# Designing a minibinder against a Meloidogyne Rab-GAP TBC domain-containing protein

The target was a Rab-GAP TBC domain-containing protein from Meloidogyne.

Target sequence: MLIWGGIENYLKKNKIYFFQRYLVEVMDPELYSQLMRNVDYSFVVFYRWLLLDFKRELQYSDVFQLWEVIWSAEVLCSRHFGLFFGLALLTQYREILIENDMDFTDVIKFFNEMAERHNVQELLTISREKLRSFQEIIRDLNKSNETT

Starting binder: MPLTIDTLIEGMGERPLRALRRRYDGDPEAAERFLDRQIDNTEAAIDYVDALGDDDDDEYRDGLAEHLRDLRAFKRGFVAELRARRRRRRQ

This is the structural model for those sequences.
Amino acid sequence: MLIWGGIENYLKKNKIYFFQRYLVEVMDPELYSQLMRNVDYSFVVFYRWLLLDFKRELQYSDVFQLWEVIWSAEVLCSRHFGLFFGLALLTQYREILIENDMDFTDVIKFFNEMAERHNVQELLTISREKLRSFQEIIRDLNKSNETT
Amino acid sequence: MPLTIDTLIEGMGERPLRALRRRYDGDPEAAERFLDRQIDNTEAAIDYVDALGDDDDDEYRDGLAEHLRDLRAFKRGFVAELRARRRRRRQ
């Protein structure tokens, strides 16, 4: 009873982290490979980001700027804009993560030290760029499907 | 029907169990080692948060503790499923 309930419960509760993982795999395969080797399959190292909608990563006023964008994007384009913001955070520091061959503990400590030091406007710009790039992938996939 | 941002992400991101079953089919011991590593990482995160002692991390710490409990239950179920499947094939 609890064994099967445990599988379904885990999958249900962790969907958002698997969504983040997929987005990183598609948009940055090199970083994805480093994270899978050295850090964590379940993406629990980034748990605080997605659990709290980045509340602990940004200064107070900057959090509200992000939340307004997330809420607006949900109506206008995607309920997963937060995943693109997470991708932007990773993109900002991808070279450091890879070049230092960071493991699980290294990554947690690094982002805890960087908390509230991020430039929210730069991250929002990167987030929008990644979103647009993903939309182009979708357009190409949809065009390919139109001929069949 | 055309793909959107949401349908693509959700469709591809919702199949981790199928992928794990395929990866670890016939090898519950490898699955167990893999999941023990995930548990160890979650425990390390909790230890780090506890060592900092920042009251602003209470929600995060509670979430990690819940995740750890869920992950342990997942491990028991998933490894048992793989062992049972292997036993049926050998009989």
């Amino acid at each position: 009873m609890l064994i099967w309930g445990g599988i379904e419960n885990y999958l249900k509760k962790n969907k958002i982290y698997f969504f983040q993982r997929y987005l990183v795999e598609v948009m940055d395969p090199e970083l994805y490979s480093q994270l899978m080797r050295n850090v964590d399959y379940s993406f629990v190292v980034f748990y605080r980001w997605l659990l709290l909608d980045f509340k602990r990563e940004l200064q107070y006023s900057d959090v509200f700027q992000l939340w307004e964008v997330i809420w607006s994007a949900e109506v206008l384009c995607s309920r997963h804009f937060g995943l693109f913001f997470g991708l932007a955070l990773l993109t900002q520091y991808r070279e450091i993560l890879i070049e230092n061959d960071m493991d699980f503990t290294d990554v947690i400590k690094f982002f805890n030290e960087m908390a509230e030091r991020h430039n929210v406007q730069e991250l929002l710009t990167i987030s929008r760029e990644k979103l647009r790039s993903f939309q182009e992938i979708i357009r190409d996939l949809n065009k390919s499907n139109e001929t069949t | 029907m055309p793909l959107t941002i949401d349908t693509l992400i959700e469709g591809m991101g919702e199949r981790p169990l199928r992928a794990l079953r395929r990866r670890y089919d016939g090898d519950p011991e490898a699955a167990e080692r893999f999941l023990d590593r995930q548990i160890d990482n979650t425990e390390a995160a909790i230890d780090y948060v506890d060592a900092l002692g920042d009251d602003d991390d209470d929600e995060y710490r509670d979430g990690l503790a819940e995740h750890l409990r869920d992950l342990r239950a997942f491990k028991r179920g998933f490894v048992a499923e793989l062992r049972a499947r292997r036993r049926r094939r050998r009989q």

All structures and outcomes here were computed rather than measured, so real binding may differ.

## The N-terminus and the loop before helix 3

The first mutant, P2M, replaced a proline in the binder's N-terminal loop that only grazed target N142. The mutation was predicted to be neutral, and the starting design remained the baseline. Methionine did pack against N142, but this peripheral contact apparently added little.

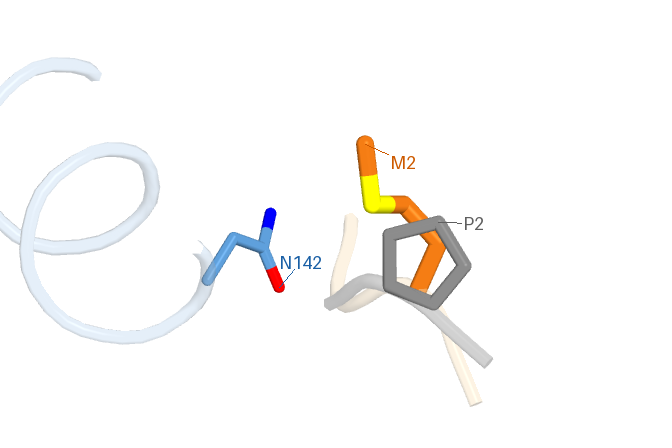
P2M beside target N142, with the old side chain in gray, the new one in orange and the target in blue. In every panel, a dashed line is a polar contact in that particular model; the text goes by what most predictions agree on, which may be fewer bonds.

D56R changed a loop aspartate that made a backbone hydrogen bond with the target's own R56. This mutant came out ahead in the prediction and became the baseline. The new arginine lay against target R56 and formed a salt bridge with target E116. That charge pair and the added packing probably outweighed the repulsion between the two arginines.

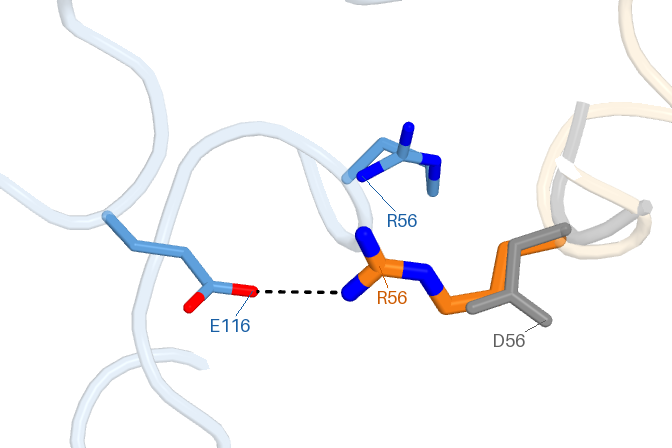
D56R with target R56 and E116.

## The faces of the helices

L20M+G63L+E66Y altered binder helices 1 and 3. L20 had rested on target Y41, G63 had made a backbone hydrogen bond to target Y47, and E66 had paired with target K13. The modelled interface deteriorated sharply. L63 reached target Y47, L51 and L52, but M20 and Y66 found no stable partners, and binder L64 lost its contact with Y47. The losses may have outweighed the new packing, although no single mutation could be blamed.

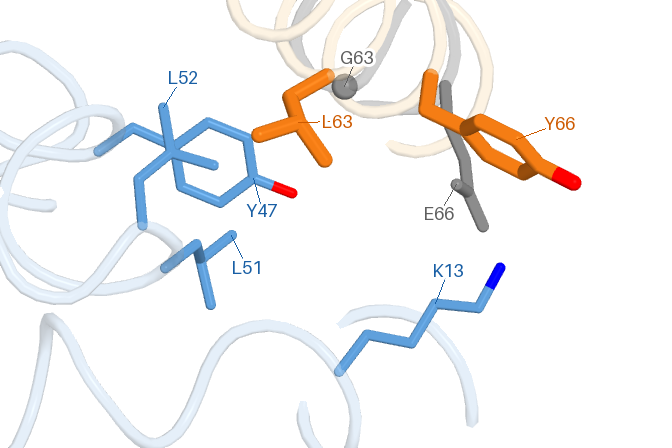
G63L and E66Y with target K13, Y47, L51 and L52.

D6A+E10L+D70N removed three carboxylates. Binder D6 had hydrogen-bonded to target S78 and the backbone of R79, E10 had engaged target F19, R79 and H80, and D70 had bonded to target N9 and K13. The mutant was far inferior by the score, and the model could not place it reliably. One plausible cause was that alanine and leucine side chains could not replace the polar bonds to the target's S78–H80 loop.

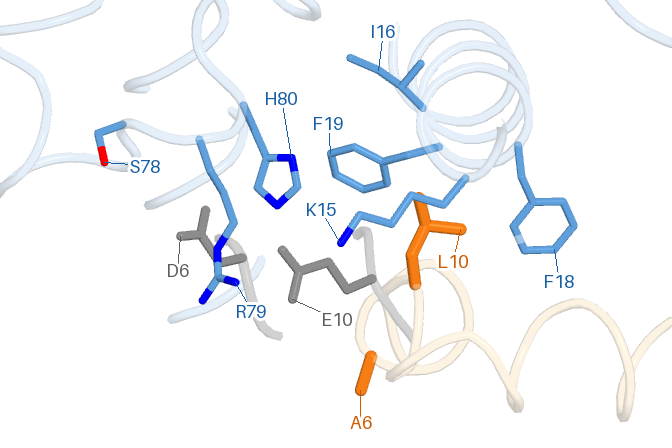
E10L and D6A near target F19, S78, R79 and H80.

In I5K+R21V+E81D, the original residues had very different roles. Binder I5 was nestled among target S78, F84, L131, F134, Q135 and I138, binder R21 had no lasting contact, and E81 merely brushed target W4 and I7. The combination was predicted to weaken binding greatly, and no dependable pose emerged. The cost of burying a charged lysine in a largely hydrophobic pocket was the likeliest explanation, though I5K was not tested alone.

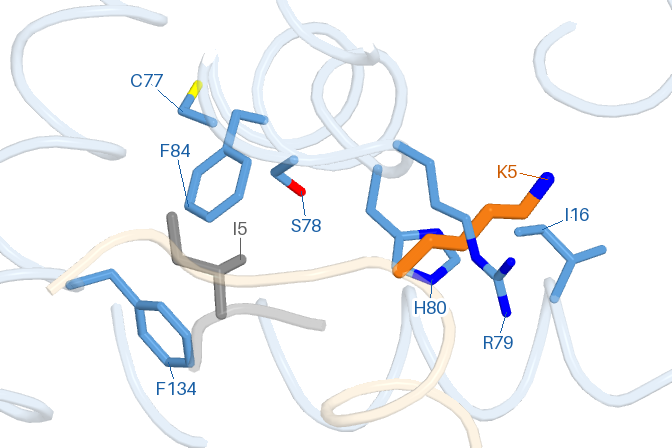
I5K laid onto the baseline pose, among target S78, H80, F84 and F134.

D6T+L17Y+R37Q replaced the aspartate bonded to the target's S78–H80 loop, a leucine lying on target I7 and L11, and an arginine that scarcely met target R37. This mutant came out behind in the prediction. Y17 kept the leucine's partners and Q37 had no steady contact. T6 touched target H80 without the former hydrogen bonds, and binder I5 lost target L131, suggesting a looser hold at the start of helix 1.

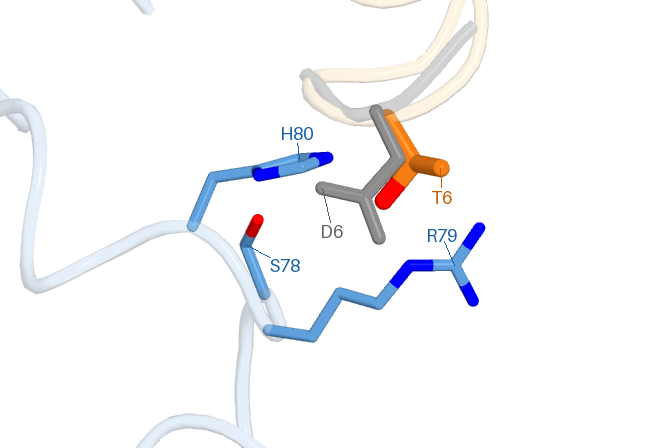
D6T with target S78, R79 and H80.

Next came P16Y+L20V+E81I. Binder P16 had contacted target F18 and made a backbone hydrogen bond to target Y41, on which L20 also rested, while E81 skimmed target W4 and I7. The set was predicted to be deleterious. Yet Y16 reached target R21, Y22 and E25, V20 met target F18, and I81 packed against target I3 and W4. Losing the Y41 interactions may have cost more than these contacts supplied.

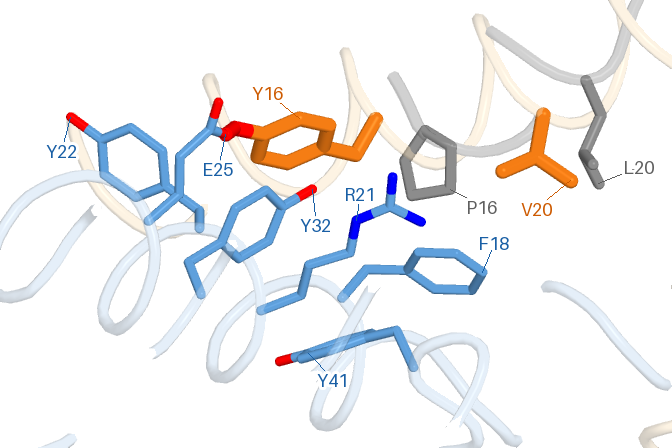
P16Y and L20V with target F18, R21, Y22, E25 and Y41.

L8F+L52Q+E81D enlarged a leucine seated on target Y22, F134 and I138 and changed two marginal residues, L52 near target N112 and E81 near target W4 and I7. The mutant was level with the baseline by the score and was not kept. F8 added target L141 and D81 settled against W4, but binder I5 lost I138 and binder P16 lost its bond to target Y41. Gains and losses perhaps cancelled.

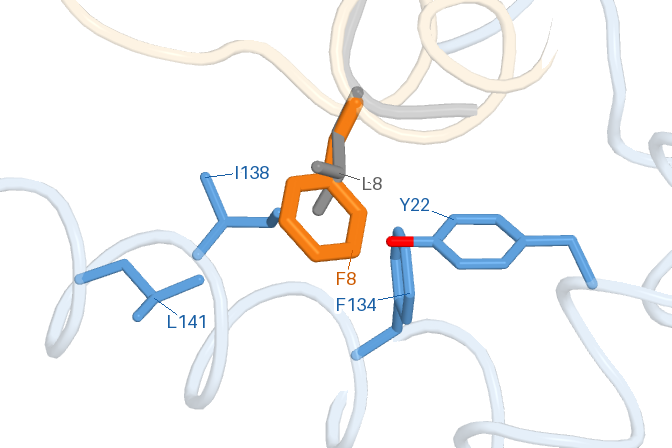
L8F with target Y22, F134, I138 and L141.

## Around target Y41 and the target's N-terminal helix

Q38K exchanged a helix 2 glutamine that hydrogen-bonded to the backbone of target Y41. It was predicted to be strongly deleterious. The lysine made only glancing contact with target D40 and Y41. Since nothing else was mutated, the result suggested that the neutral amide had a hydrogen-bonding geometry that a longer, charged side chain could not reproduce.

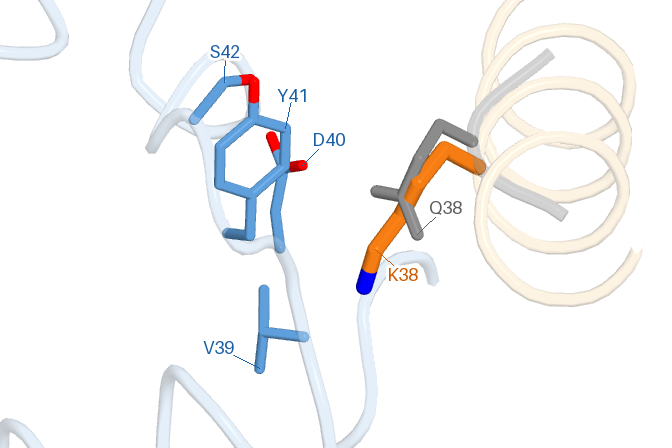
Q38K with target V39, D40, Y41 and S42.

H67N shortened a helix 3 residue that lay against target Y10 and V44 and hydrogen-bonded to target N14. The modelled interface neither improved nor deteriorated appreciably, so histidine stayed. Asparagine preserved the N14 bond and packed against target Y47 instead. The polar bond may therefore have mattered more than the ring.

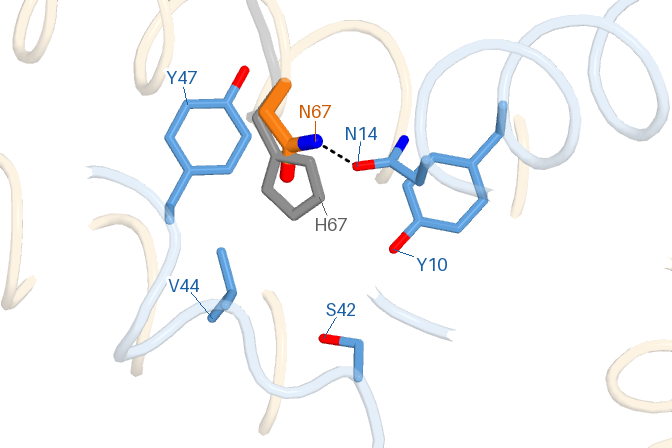
H67N with target Y10, N14, V44 and Y47.

P16I+R37Q+D70N changed one residue in each binder helix. The proline had contacted target F18 and Y41, the arginine had hardly reached target R37, and the aspartate had bonded to target N9 and K13. The mutant was superior by the score, and all three mutations joined D56R in the baseline.

Binder I16 kept the F18 contact without the Y41 bond, Q37 had no stable partner, and N70 retained only the N9 bond. Helix 1 also appeared to shift: binder I5 traded target S78, L131 and Q135 for F19 and H80, and D6 gained a hydrogen bond to H80. Replacing the rigid proline might have let the helix settle differently, but the individual contributions were not separated.

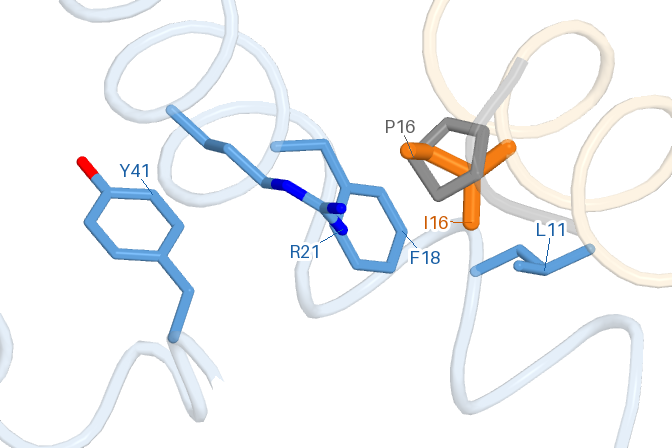
P16I with target L11, F18, R21 and Y41.

## Hydrophobic patches and the charged loop

I9M+D57W+H67M replaced an isoleucine packed against target K15, I16, F19 and H80, an aspartate salt-bridged to target R48 and R56, and the histidine bonded to target N14. It fell far behind in the prediction. M9 kept the same neighbours, but W57 touched only target N112, and M67 lost the hydrogen bond. Binder D54 also lost its salt bridge to target R56. These missing polar interactions seemed a likelier cause than the change at position 9.

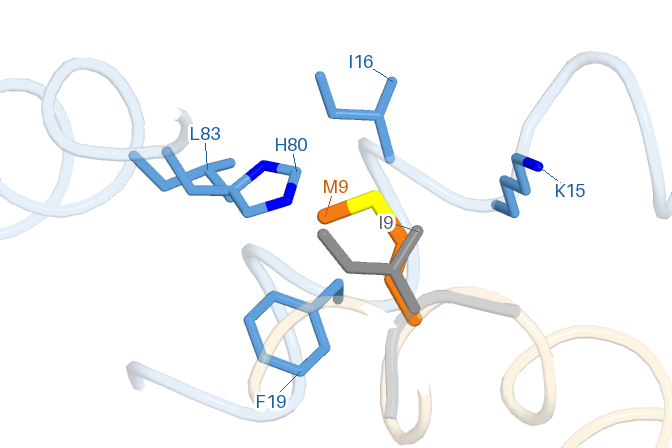
I9M with target K15, I16, F19 and H80.

A44R lengthened a helix 2 residue at the fringe of target F104. The change was predicted to be neutral and was not carried forward. Arginine packed against F104, and binder N41 gained a hydrogen bond to target D40. The site apparently had room for a long side chain, but the contacts did not explain the lack of benefit.

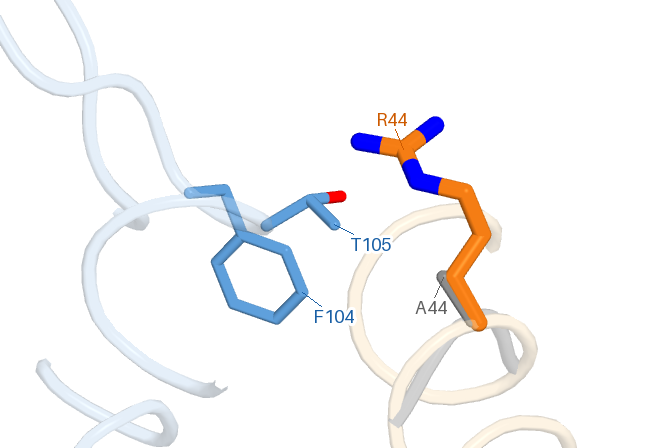
A44R with target F104 and T105.

In P2S+L8F+G77Y, the original leucine sat on target F19, F134 and I138, while the proline and glycine were barely within reach of target N142 and I7, respectively. The modelled interface deteriorated markedly. S2 remained marginal and Y77 gained target I3 and I7, but F8 lost F19. Binder I5 moved from target F19 and H80 back to S78 and Q135, and D6 lost its H80 bond. Either new ring could have displaced helix 1. L8F had been tolerated in an earlier combination, so any harm from it probably depended on context.

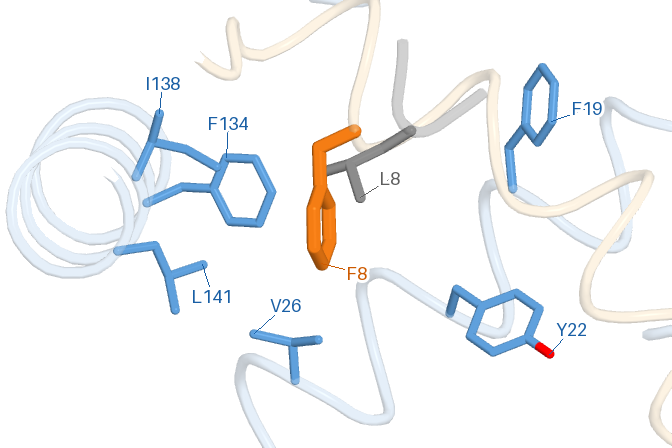
L8F with target F19, Y22, F134 and I138.

I16M replaced the binder isoleucine resting on target F18. The prediction put it about even with the baseline, which was retained. Methionine kept F18 and extended to target R21 and Y41, suggesting that either aliphatic side chain sufficed and that extra reach added little.

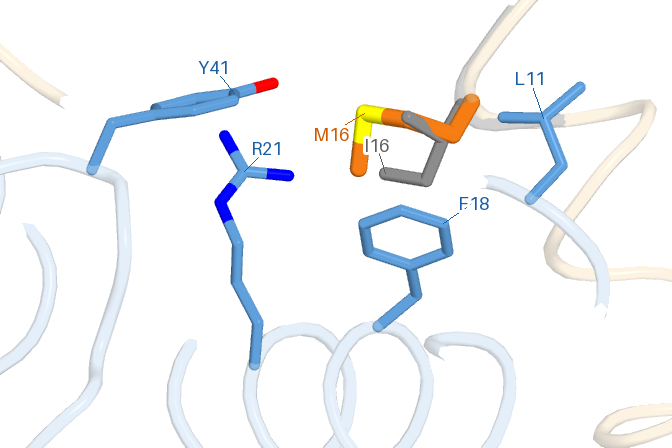
I16M with target L11, F18, R21 and Y41.

L8K changed the leucine that contacted target F19, F134 and I138. This mutation was predicted to weaken binding substantially. Lysine lay among target Y22, F134, I138 and L141, with no salt bridge to offset its charge. Binder I5 again lost target F19 and H80, and D6 lost its H80 bond. A charge on this hydrophobic patch was probably costly in itself and may also have unseated the helix.

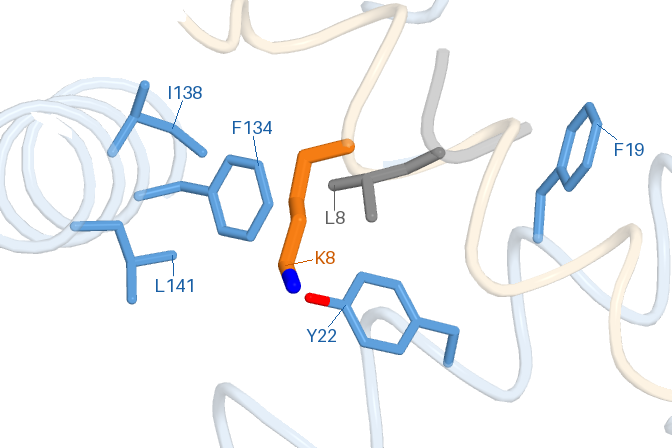
L8K with target F19, Y22, F134, I138 and L141.

E10I+R56K+Y60R altered a glutamate by then paired with target K15, the binder arginine paired with target E116, and a tyrosine lying against target Y47 and R48. By the score the mutant was greatly inferior, and its placement was too uncertain to assign contacts. Removing the K15 salt bridge and bringing a positive charge near R48 were both plausible causes, and a contribution from R56K could not be excluded.

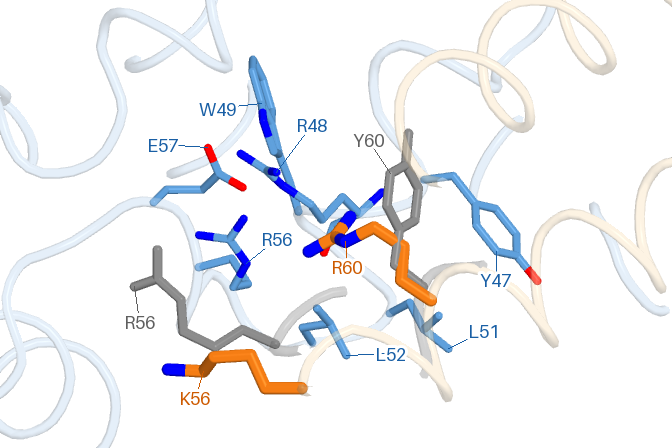
Y60R and R56K laid onto the baseline pose, with target Y47, R48, L52 and R56.

## The whole interface

The best design carried P16I+R37Q+D56R+D70N. It came out far ahead of the starting binder in the prediction, and its interface was modelled with confidence.

Final binder: MPLTIDTLIEGMGERILRALRRRYDGDPEAAERFLDQQIDNTEAAIDYVDALGDDRDDEYRDGLAEHLRNLRAFKRGFVAELRARRRRRRQ

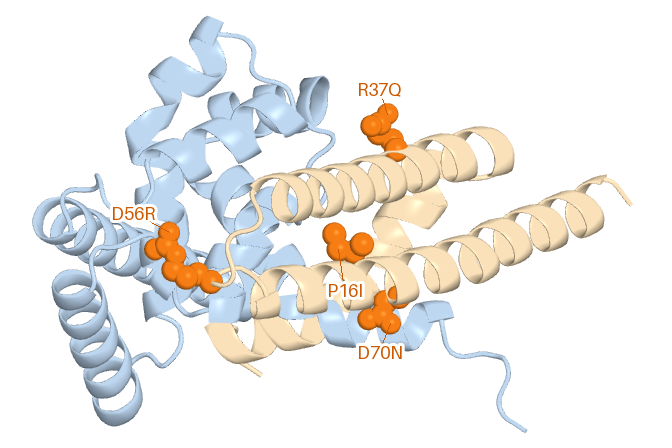
The final complex, with the target in pale blue, the binder in pale orange and the side chains changed from the start as orange spheres.

The predictions favored a hydrophobic face on binder helix 1, with I5, L8, I9 and M12 covering the region around target F19 and F134. Beside it, they favored acidic D6 and E10, which finally paired with target R79 and K15. At binder position 16, isoleucine and methionine served about equally against target F18.

In the loop before helix 3, the favored pattern was complementary charge: binder D54 and D57 facing target R56, D57 also reaching target R48, and an arginine at position 56 reaching target E116. Glutamine was strongly preferred to lysine at binder position 38, although its hydrogen bond was not among the final contacts. Position 67 appeared to suit a hydrogen-bonding partner for target N14, and asparagine at position 70 was enough to hold target N9. Binder Y48, Y60 and F74 supplied aromatic packing near target I108, Y47 and Y10, respectively, though none was tested alone.

The predictions argued against lysine at positions 8 and 38, and probably at 5, and against combinations that traded salt bridges or hydrogen bonds for hydrophobic bulk. Extra packing at the margins, as at positions 2 and 44, brought no predicted gain.